# Reading a Binder's Interface on a MarR-Family Regulator

The surface to be covered is mostly helical, with loops at either side. It belongs to a bacterial transcriptional regulator of the MarR family, a family of DNA-binding proteins. The binder is a small protein of 63 residues, built from four helices.

Target sequence: MSELSVAGVLLSDLVIEVFRANSFLLAEGDELTRPFGLTSARWQILGVVEHAPAPVANVARIMGLSRQSVQQTADALERDGLITYQDNPHHRRAKLMVITPRAQRAMQRIREVQARWANTLAERYNEAELSTTLAVLRRLNDPGGARDPQHHTETVEAPT

Starting binder sequence: SYRAEMKRRLLASFAGYSDEDFKAFLIDNLARAAEDESEDEARRRLSGMSLDELMDAFVDRFL

Backbone model:
Amino acid sequence: MSELSVAGVLLSDLVIEVFRANSFLLAEGDELTRPFGLTSARWQILGVVEHAPAPVANVARIMGLSRQSVQQTADALERDGLITYQDNPHHRRAKLMVITPRAQRAMQRIREVQARWANTLAERYNEAELSTTLAVLRRLNDPGGARDPQHHTETVEAPT
Amino acid sequence: SYRAEMKRRLLASFAGYSDEDFKAFLIDNLARAAEDESEDEARRRLSGMSLDELMDAFVDRFL
């Protein structure tokens, strides 16, 4: 009967809530970015390559997504003038995704909207609640022996 | 069984959702995590699955 302890059931419910929260946050990101012709998926990829130009495979690894899915989104971004593909000085066949000035301007404006949204949403919680939740999620993502945890946590914020 | 318990937890968490919205949630997460196909290819494949099959897949992949 009890394959799960009480704490095990609580952790299982927490994990399910992380997936629900991710769906909510992706939907919020779609709404926040809609005025800029973007989606949460496009926003996340642009966030990675804004930090540094990167091949599709690296972006997929950073985001925990399939290379094929990231390639499809990257090709759409390139068609829409939001990235370019440039030669990779370290690898002749793996082009670098490079954010365009147009996309960079959109990202700047989105960060302003996101900051207001985040500050407003945060008013619903006290800082102790947020701090404890963050600590729990960080431990879940890095349990001190994990070799390869999936990062299905957290959110649509630009990858760090 | 473990699978049965996790499916119960999923159902309880989504009690206020229509079957359509619950299926969409399951498909979205499974498609985004697909390893050897594009998200669009995964969505086409997953759209043919029943809610019960989608819950099984979700539990097996993430829980």

One stretch of the target, from V9 to L26, offers greasy side chains (V9, V15, I16, F19, L26) interspersed with charged ones (D13, E17, R20). Beside it lie the N-terminal residues S2 to L4, and a more polar patch running from G64 to Q72. In the starting design, binder helix 1 lies along the first stretch, helices 2 and 4 meet around F19, and the loop before helix 3 reaches the polar patch.

All the structures here are models, and every verdict of better or worse binding is likewise a calculation, not a laboratory measurement. Each design below changes the running best. A better one replaces it; any other is set aside.

## Around F19 and the end of the binder

What happens if F58, on binder helix 4, becomes the larger aromatic tryptophan, F58W?

Result: F58W is a poorer predicted binder, so the starting design remains the running best. F58 rests against the target's F19. With W58, the model no longer settles on a trustworthy placement, so no new contact can be read. Tryptophan is also aromatic but bulkier, so size may be the problem.

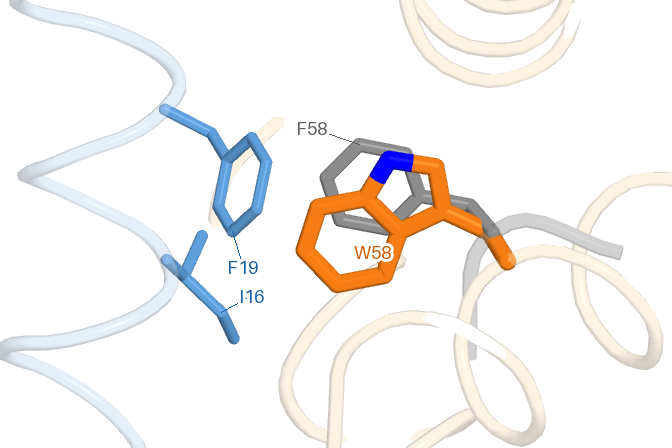
Close-up of F58W near target residues I16 and F19, with the old side chain gray, the new one orange and the target's residues blue. The close-ups each come from a single predicted structure, whose polar contacts are dashed; some don't hold up in repeat predictions, and the text doesn't count them.

Can two greasy side chains be exchanged for methionine at once, with F14M on helix 1 and L63M at the binder's last residue?

Result: computed binding goes up, and F14M + L63M becomes the running best. M14 still lies against the target's R20, as F14 did. L63 touched V15 and I16, while M63 keeps only I16. Elsewhere, the binder's S13 now meets I16 and its N29 meets F19. Methionine is nonpolar and flexible, which may help it fit here, but the pair was changed together and neither mutation can claim the gain.

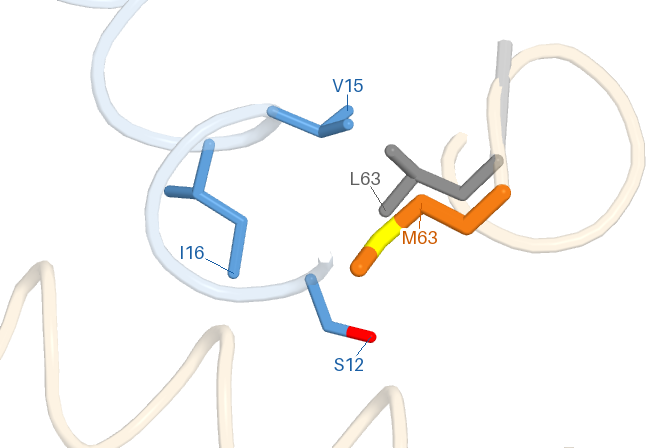
Close-up of L63M, with target residues S12, V15 and I16.

## The S66 loop and the charge at D13

Does the acidic side chain of E37, in the loop before helix 3, matter? The mutation E37A removes most of it.

Result: computed binding stays about level, and the running best is unchanged. E37 makes a hydrogen bond to the target's S66 through its backbone, and A37 makes the same one. Since the side chain is not what forms this bond, its loss probably costs little.

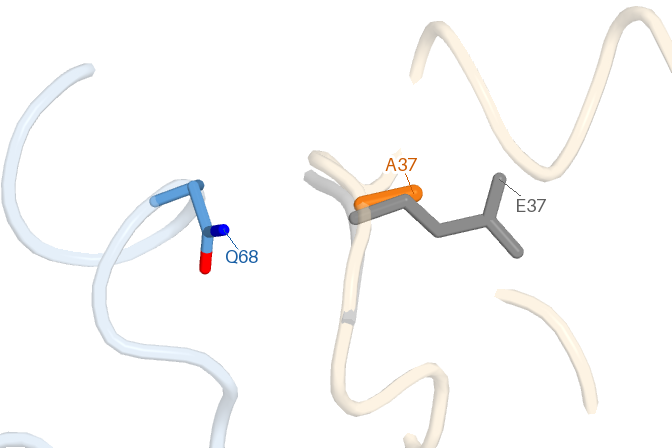
Close-up of E37A, with target residue Q68.

Could an aromatic ring stand in for the positive charge of R9, on helix 1? The mutation is R9Y.

Result: R9Y is a far poorer predicted binder and is set aside. R9 forms a salt bridge with the target's D13. Tyrosine has no positive charge to offer that acid, which is the likeliest reason for the drop. The model of the Y9 design is too uncertain to show what replaces the bridge.

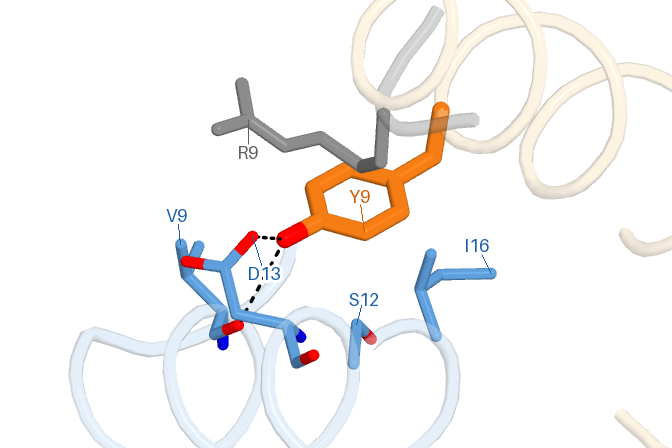
Close-up of R9Y, with target residues V9, S12, D13 and I16.

What if four positions change together: R9H and L10N on helix 1, Y17E in the loop after it, and R32K on helix 2?

Result: computed binding goes down sharply, and the running best stands. Before the change, R9 bridges to D13, L10 lies against I16, Y17 both touches and hydrogen-bonds to R20, and R32 rests on the target's L26 and L65. None of the four replacements has a reliable placement. Swapping greasy L10 for polar asparagine beside I16 is one plausible cost, but the design cannot say how the loss divides among the four.

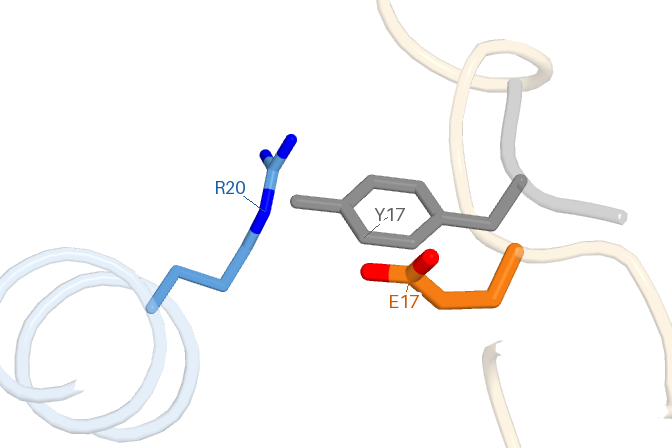
Close-up of Y17E, with the variant laid onto the earlier design's pose and target residue R20 drawn.

## The binder's first residue and the two helices at F19

Does a negative charge at the very start of the binder, S1D, change anything?

Result: computed binding is about the same, so S1 stays in the running best. S1 only skims the target's M1, whereas D1 lies against it, and R9 also picks up a contact with V9. These small additions bring no predicted gain. A charged side chain has little to offer a nonpolar methionine, which may be why.

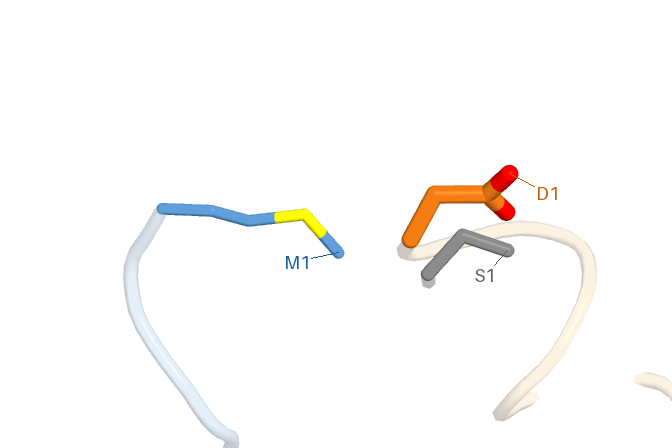
Close-up of S1D, with target residue M1.

Can F62, near the end of helix 4, become a smaller and more polar ring, F62H?

Result: F62H is a poorer predicted binder and is not kept. Both F62 and H62 lie against the target's F19, so the contact itself survives. Histidine is the more polar ring, and that probably makes it a weaker partner for a greasy phenylalanine.

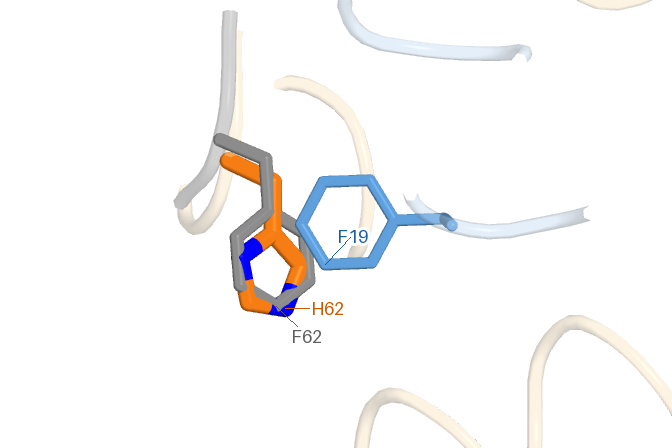
Close-up of F62H, with target residue F19.

Would a large aromatic side chain that can also hydrogen-bond do more than N29, on helix 2? The mutation is N29Y.

Result: computed binding goes down, and N29 remains. The contacts alone would suggest the opposite. N29 touches only F19, while Y29 touches F19 and N22 and adds hydrogen bonds to N22 and to the backbone of F19. Nothing in this list explains the loss; it does show that more contacts need not mean better predicted binding.

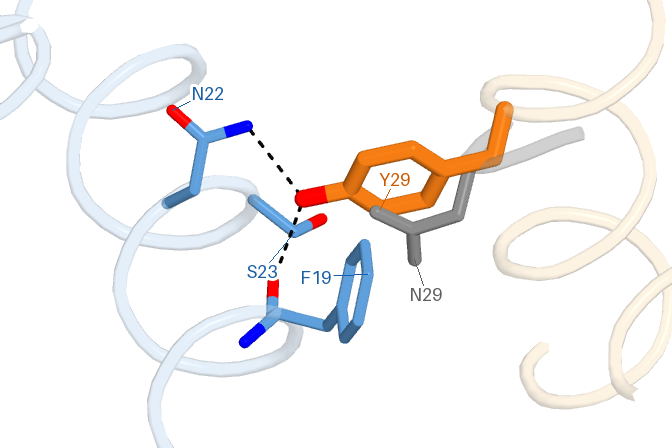
Close-up of N29Y, with target residues F19, N22 and S23.

## From the polar patch back to helix 1

What does reversing a charge do in the loop after helix 2, with E35K?

Result: E35K is a better predicted binder and becomes the running best. The contacts say little about why. E35 comes only lightly near the target's S66, and K35 comes equally lightly near S66 and Q68. The side chain's charge has changed from negative to positive, but no target partner for it appears.

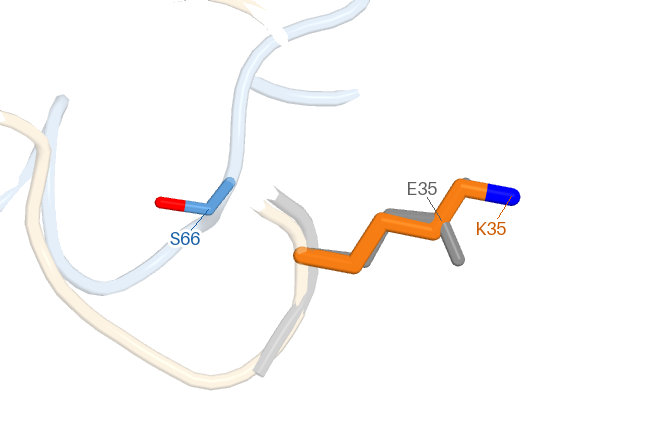
Close-up of E35K, with target residue S66.

How does the design respond to Y2R, R9E and L10A on helix 1, joined by A34V in the loop after helix 2?

Result: computed binding falls a long way, and the running best is unchanged. Originally R9 bridges to D13 and L10 lies against I16, while Y2 and A34 are only loosely near L4 and S66. The variant has no dependable pose. R9E would set one negative charge against another at D13, a likely contributor, though four simultaneous mutations leave its share unknown.

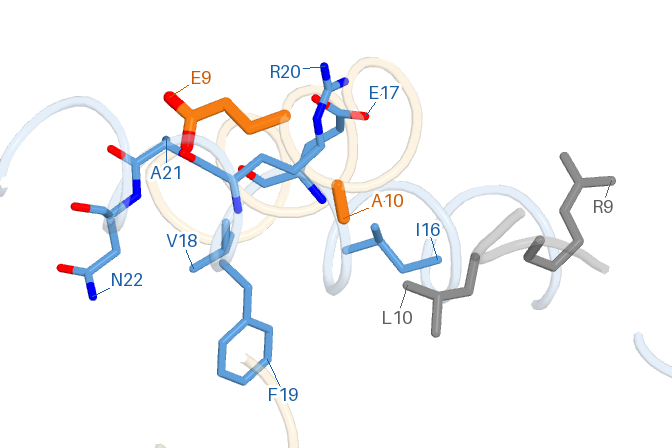
Close-up of R9E and L10A, with the variant laid onto the earlier design's pose and target residues including I16, F19 and R20 drawn.

And if the mutations are spread over three helices: L10E on helix 1, F25Y on helix 2, and F58V + D60Y on helix 4?

Result: this is a far poorer predicted binder, and it is dropped. L10 had been against I16, F25 against F19, R20 and S23, and F58 against F19; D60 had no lasting contact with the target. No replacement can be placed with confidence. L10E would bring a charge to greasy I16, which plausibly hurts, but the design does not separate that from the other three changes.

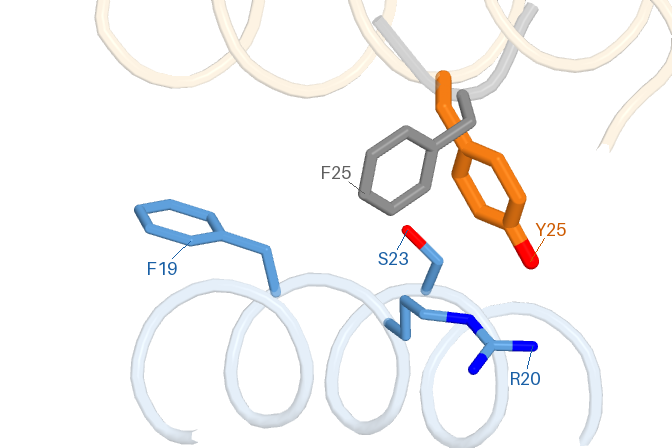
Close-up of F25Y, with the variant laid onto the earlier design's pose and target residues F19, R20 and S23 drawn.

## Facing R20, and the start of helix 3

What if S13, on helix 1, loses its hydroxyl while the nearby loop residue Y17 becomes an acid: S13A + Y17E?

Result: computed binding goes up, and the pair joins the running best. On paper, contacts are lost. S13 touches I16 and hydrogen-bonds to R20 through its backbone, while A13 sits only loosely near I16, R20 and the target's own E17. Y17 lies against R20, and the binder's new E17 is merely close to it. M63 gains S12, and F25 gives up S23. An acid near positively charged R20 is a favorable match of charge and may help, but the two mutations are not tested apart.

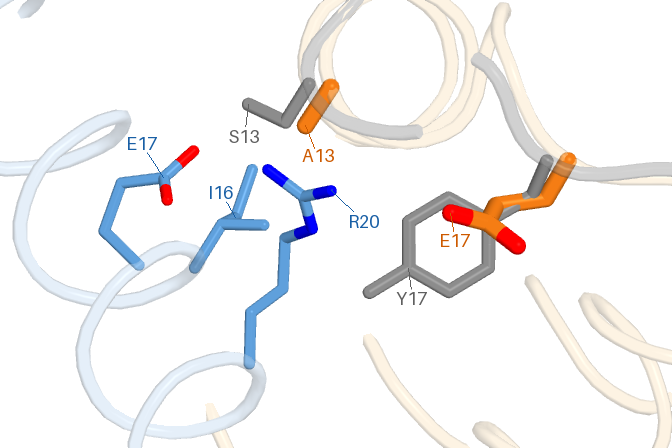
Close-up of S13A and Y17E, with target residues I16, E17 and R20.

Does E39, at the start of helix 3, need its negative charge? E39Q keeps a similar size but removes it.

Result: computed binding is essentially unchanged, and E39 stays for now. E39 hydrogen-bonds to S69 through its backbone. In this model Q39 stays near S69 and L65 without a clear bond. The level outcome suggests that the charge is not essential here.

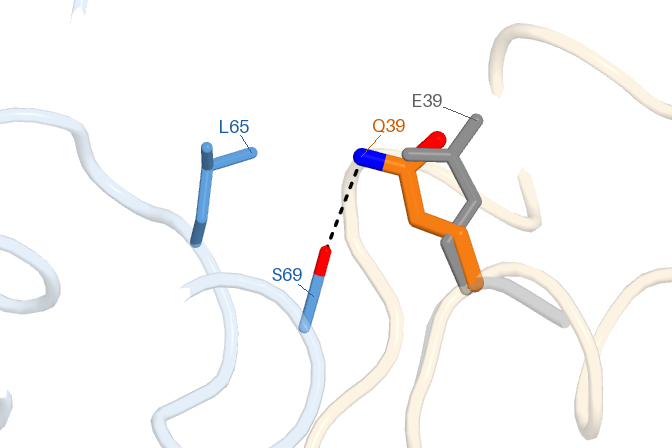
Close-up of E39Q, with target residues L65 and S69.

Can the loop take a glycine at D36 while helix 4 swaps one positive residue for another, D36G + R61K?

Result: the design ranks about level with the running best, which is kept. D36 is only marginally near Q68, and G36 is just as marginal near Q68 and S66. Neither R61 nor K61 holds a contact with the target. A13 regains a backbone hydrogen bond to R20, with no visible benefit. Mutations at positions that touch so little would be expected to matter little.

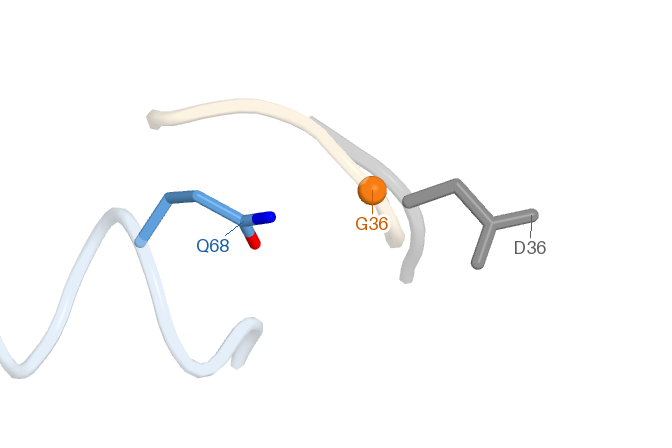
Close-up of D36G, with target residue Q68.

## The polar patch again, then helix 1

What follows from K35G + S38D, two mutations in the loop facing S66 and Q68?

Result: computed binding drops steeply, and both mutations are discarded. K35 had been lightly near G64 and S66, and G35 has no lasting contact. S38 rested against Q68, but D38 hardly reaches it. The backbone hydrogen bonds from E37 to S66 and from E39 to S69 disappear too, while Y2 gains L4. Glycine is more flexible than lysine and may loosen this loop, though S38D could be equally responsible.

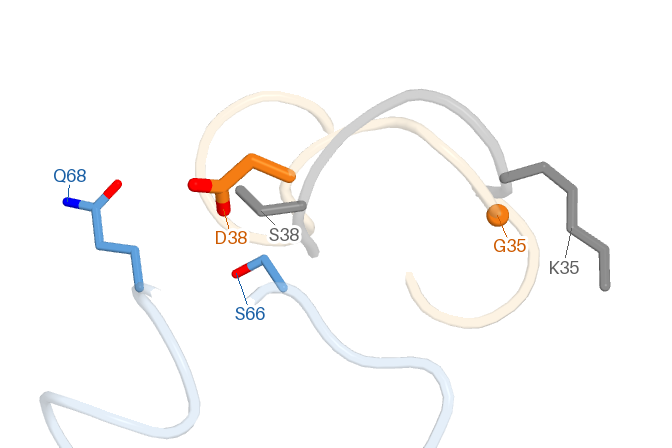
Close-up of S38D and K35G, with the old binder laid onto the new pose and target residues S66 and Q68 drawn.

If glycine at position 36 is paired with glutamine at position 39, D36G + E39Q, do the two together shift anything?

Result: no real shift appears, and the running best holds. G36 stays as loosely near Q68 as D36 was, and Q39 makes the same backbone hydrogen bond to S69 as E39. With the contacts preserved, a level prediction is unsurprising.

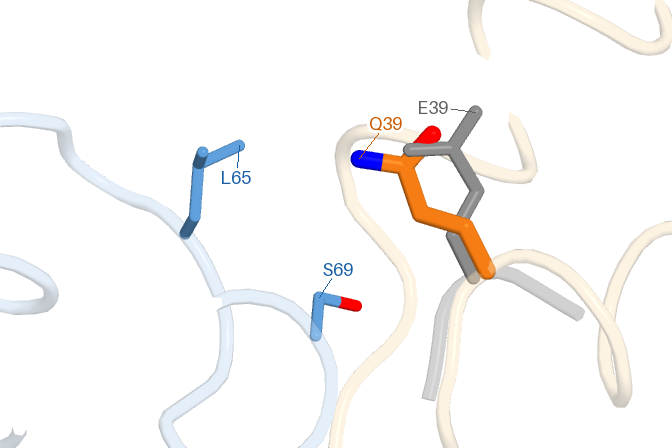
Close-up of E39Q, with target residues L65 and S69.

Can four milder mutations be combined: M6I on helix 1, D21K and L26V on helix 2, and E39Q on helix 3?

Result: this is a better predicted binder, and all four mutations enter the running best. M6 lies against S12; I6 sits more lightly among L4, S12 and I16. The binder's residues 21 and 26 have no lasting target contact before or after, and Q39 keeps the backbone bond to S69. Y2 gains L4, R9 gains V9, and F25 gains S23. I6 keeps a nonpolar side chain near L4 and I16, which may help, but the gain belongs to the group.

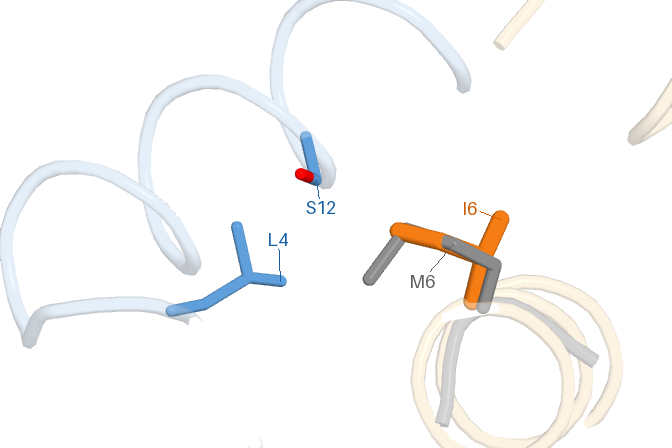
Close-up of M6I, with target residues L4 and S12.

Is a small polar side chain enough at position 9, when the loop also changes? The mutations are R9S + D36V.

Result: computed binding goes down by a large margin, and the design is rejected. R9 touches V9 and bridges to D13. S9 still hydrogen-bonds to D13, but it has no charge, which probably makes it a weaker partner. V36 loses the slight contact with Q68, and D40 loses its hydrogen bond to Q72. New hydrogen bonds from E5 to S2 and from the backbone of A13 to R20 do not make up for this.

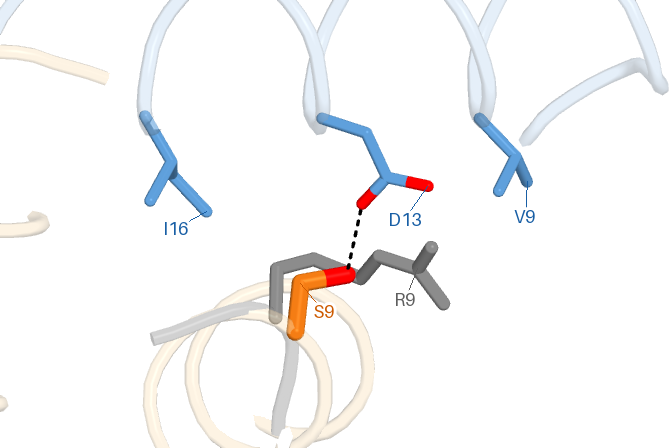
Close-up of R9S, with target residues V9, D13 and I16.

The best design overall is therefore the one that added M6I + D21K + L26V + E39Q to the earlier gains. It is a far better predicted binder than the starting design, and its modelled interface is confident.

Final binder sequence: SYRAEIKRRLLAAMAGESDEKFKAFVIDNLARAAKDESQDEARRRLSGMSLDELMDAFVDRFM

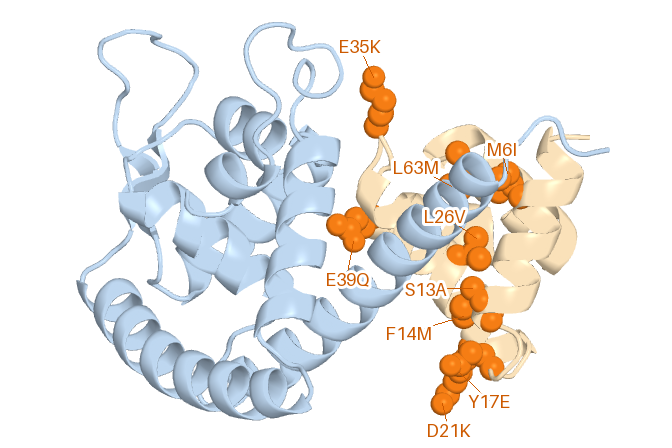
The whole final complex, with the target pale blue, the binder pale orange, and the side chains that differ from the start shown as orange spheres.

## What this target wants from a binder

The predictions favor, above all, a positive charge facing D13. Arginine at binder position 9 does this, and every design that replaced it fell far behind. Only R9Y tests the position alone, but serine, histidine and glutamate also failed in company.

Around F19 they favor greasy aromatic side chains of the right size. Phenylalanine at position 58 does better than tryptophan, and at position 62 better than histidine. F25 probably belongs to the same cluster, though it was only changed within a group. Asparagine at 29 is preferred to tyrosine, for reasons the contacts do not show.

Beside I16, a nonpolar side chain looks wise at position 10. Asparagine, alanine and glutamate all appeared there in failing designs, but never alone. Methionine suits positions 14 and 63 as a pair. Near R20, an acid at position 17 is reasonable: the final model shows a salt bridge there. Its support is mixed, since it came with S13A in a gain and with three other mutations in a loss.

At the polar patch, the binder's backbone does much of the work, through residues 37 and 39 bonding to S66 and S69. Their side chains can vary: E37A and E39Q each leave the prediction level. Lysine at 35 is favored over glutamate, while K35G + S38D is best avoided as a pair. Glycine at 36 is tolerated but brings no gain.

The broad lesson is to keep the charge at D13 and the aromatic cluster at F19, and to explore the positions around them. A longer list of contacts is not, by itself, a sign of better predicted binding.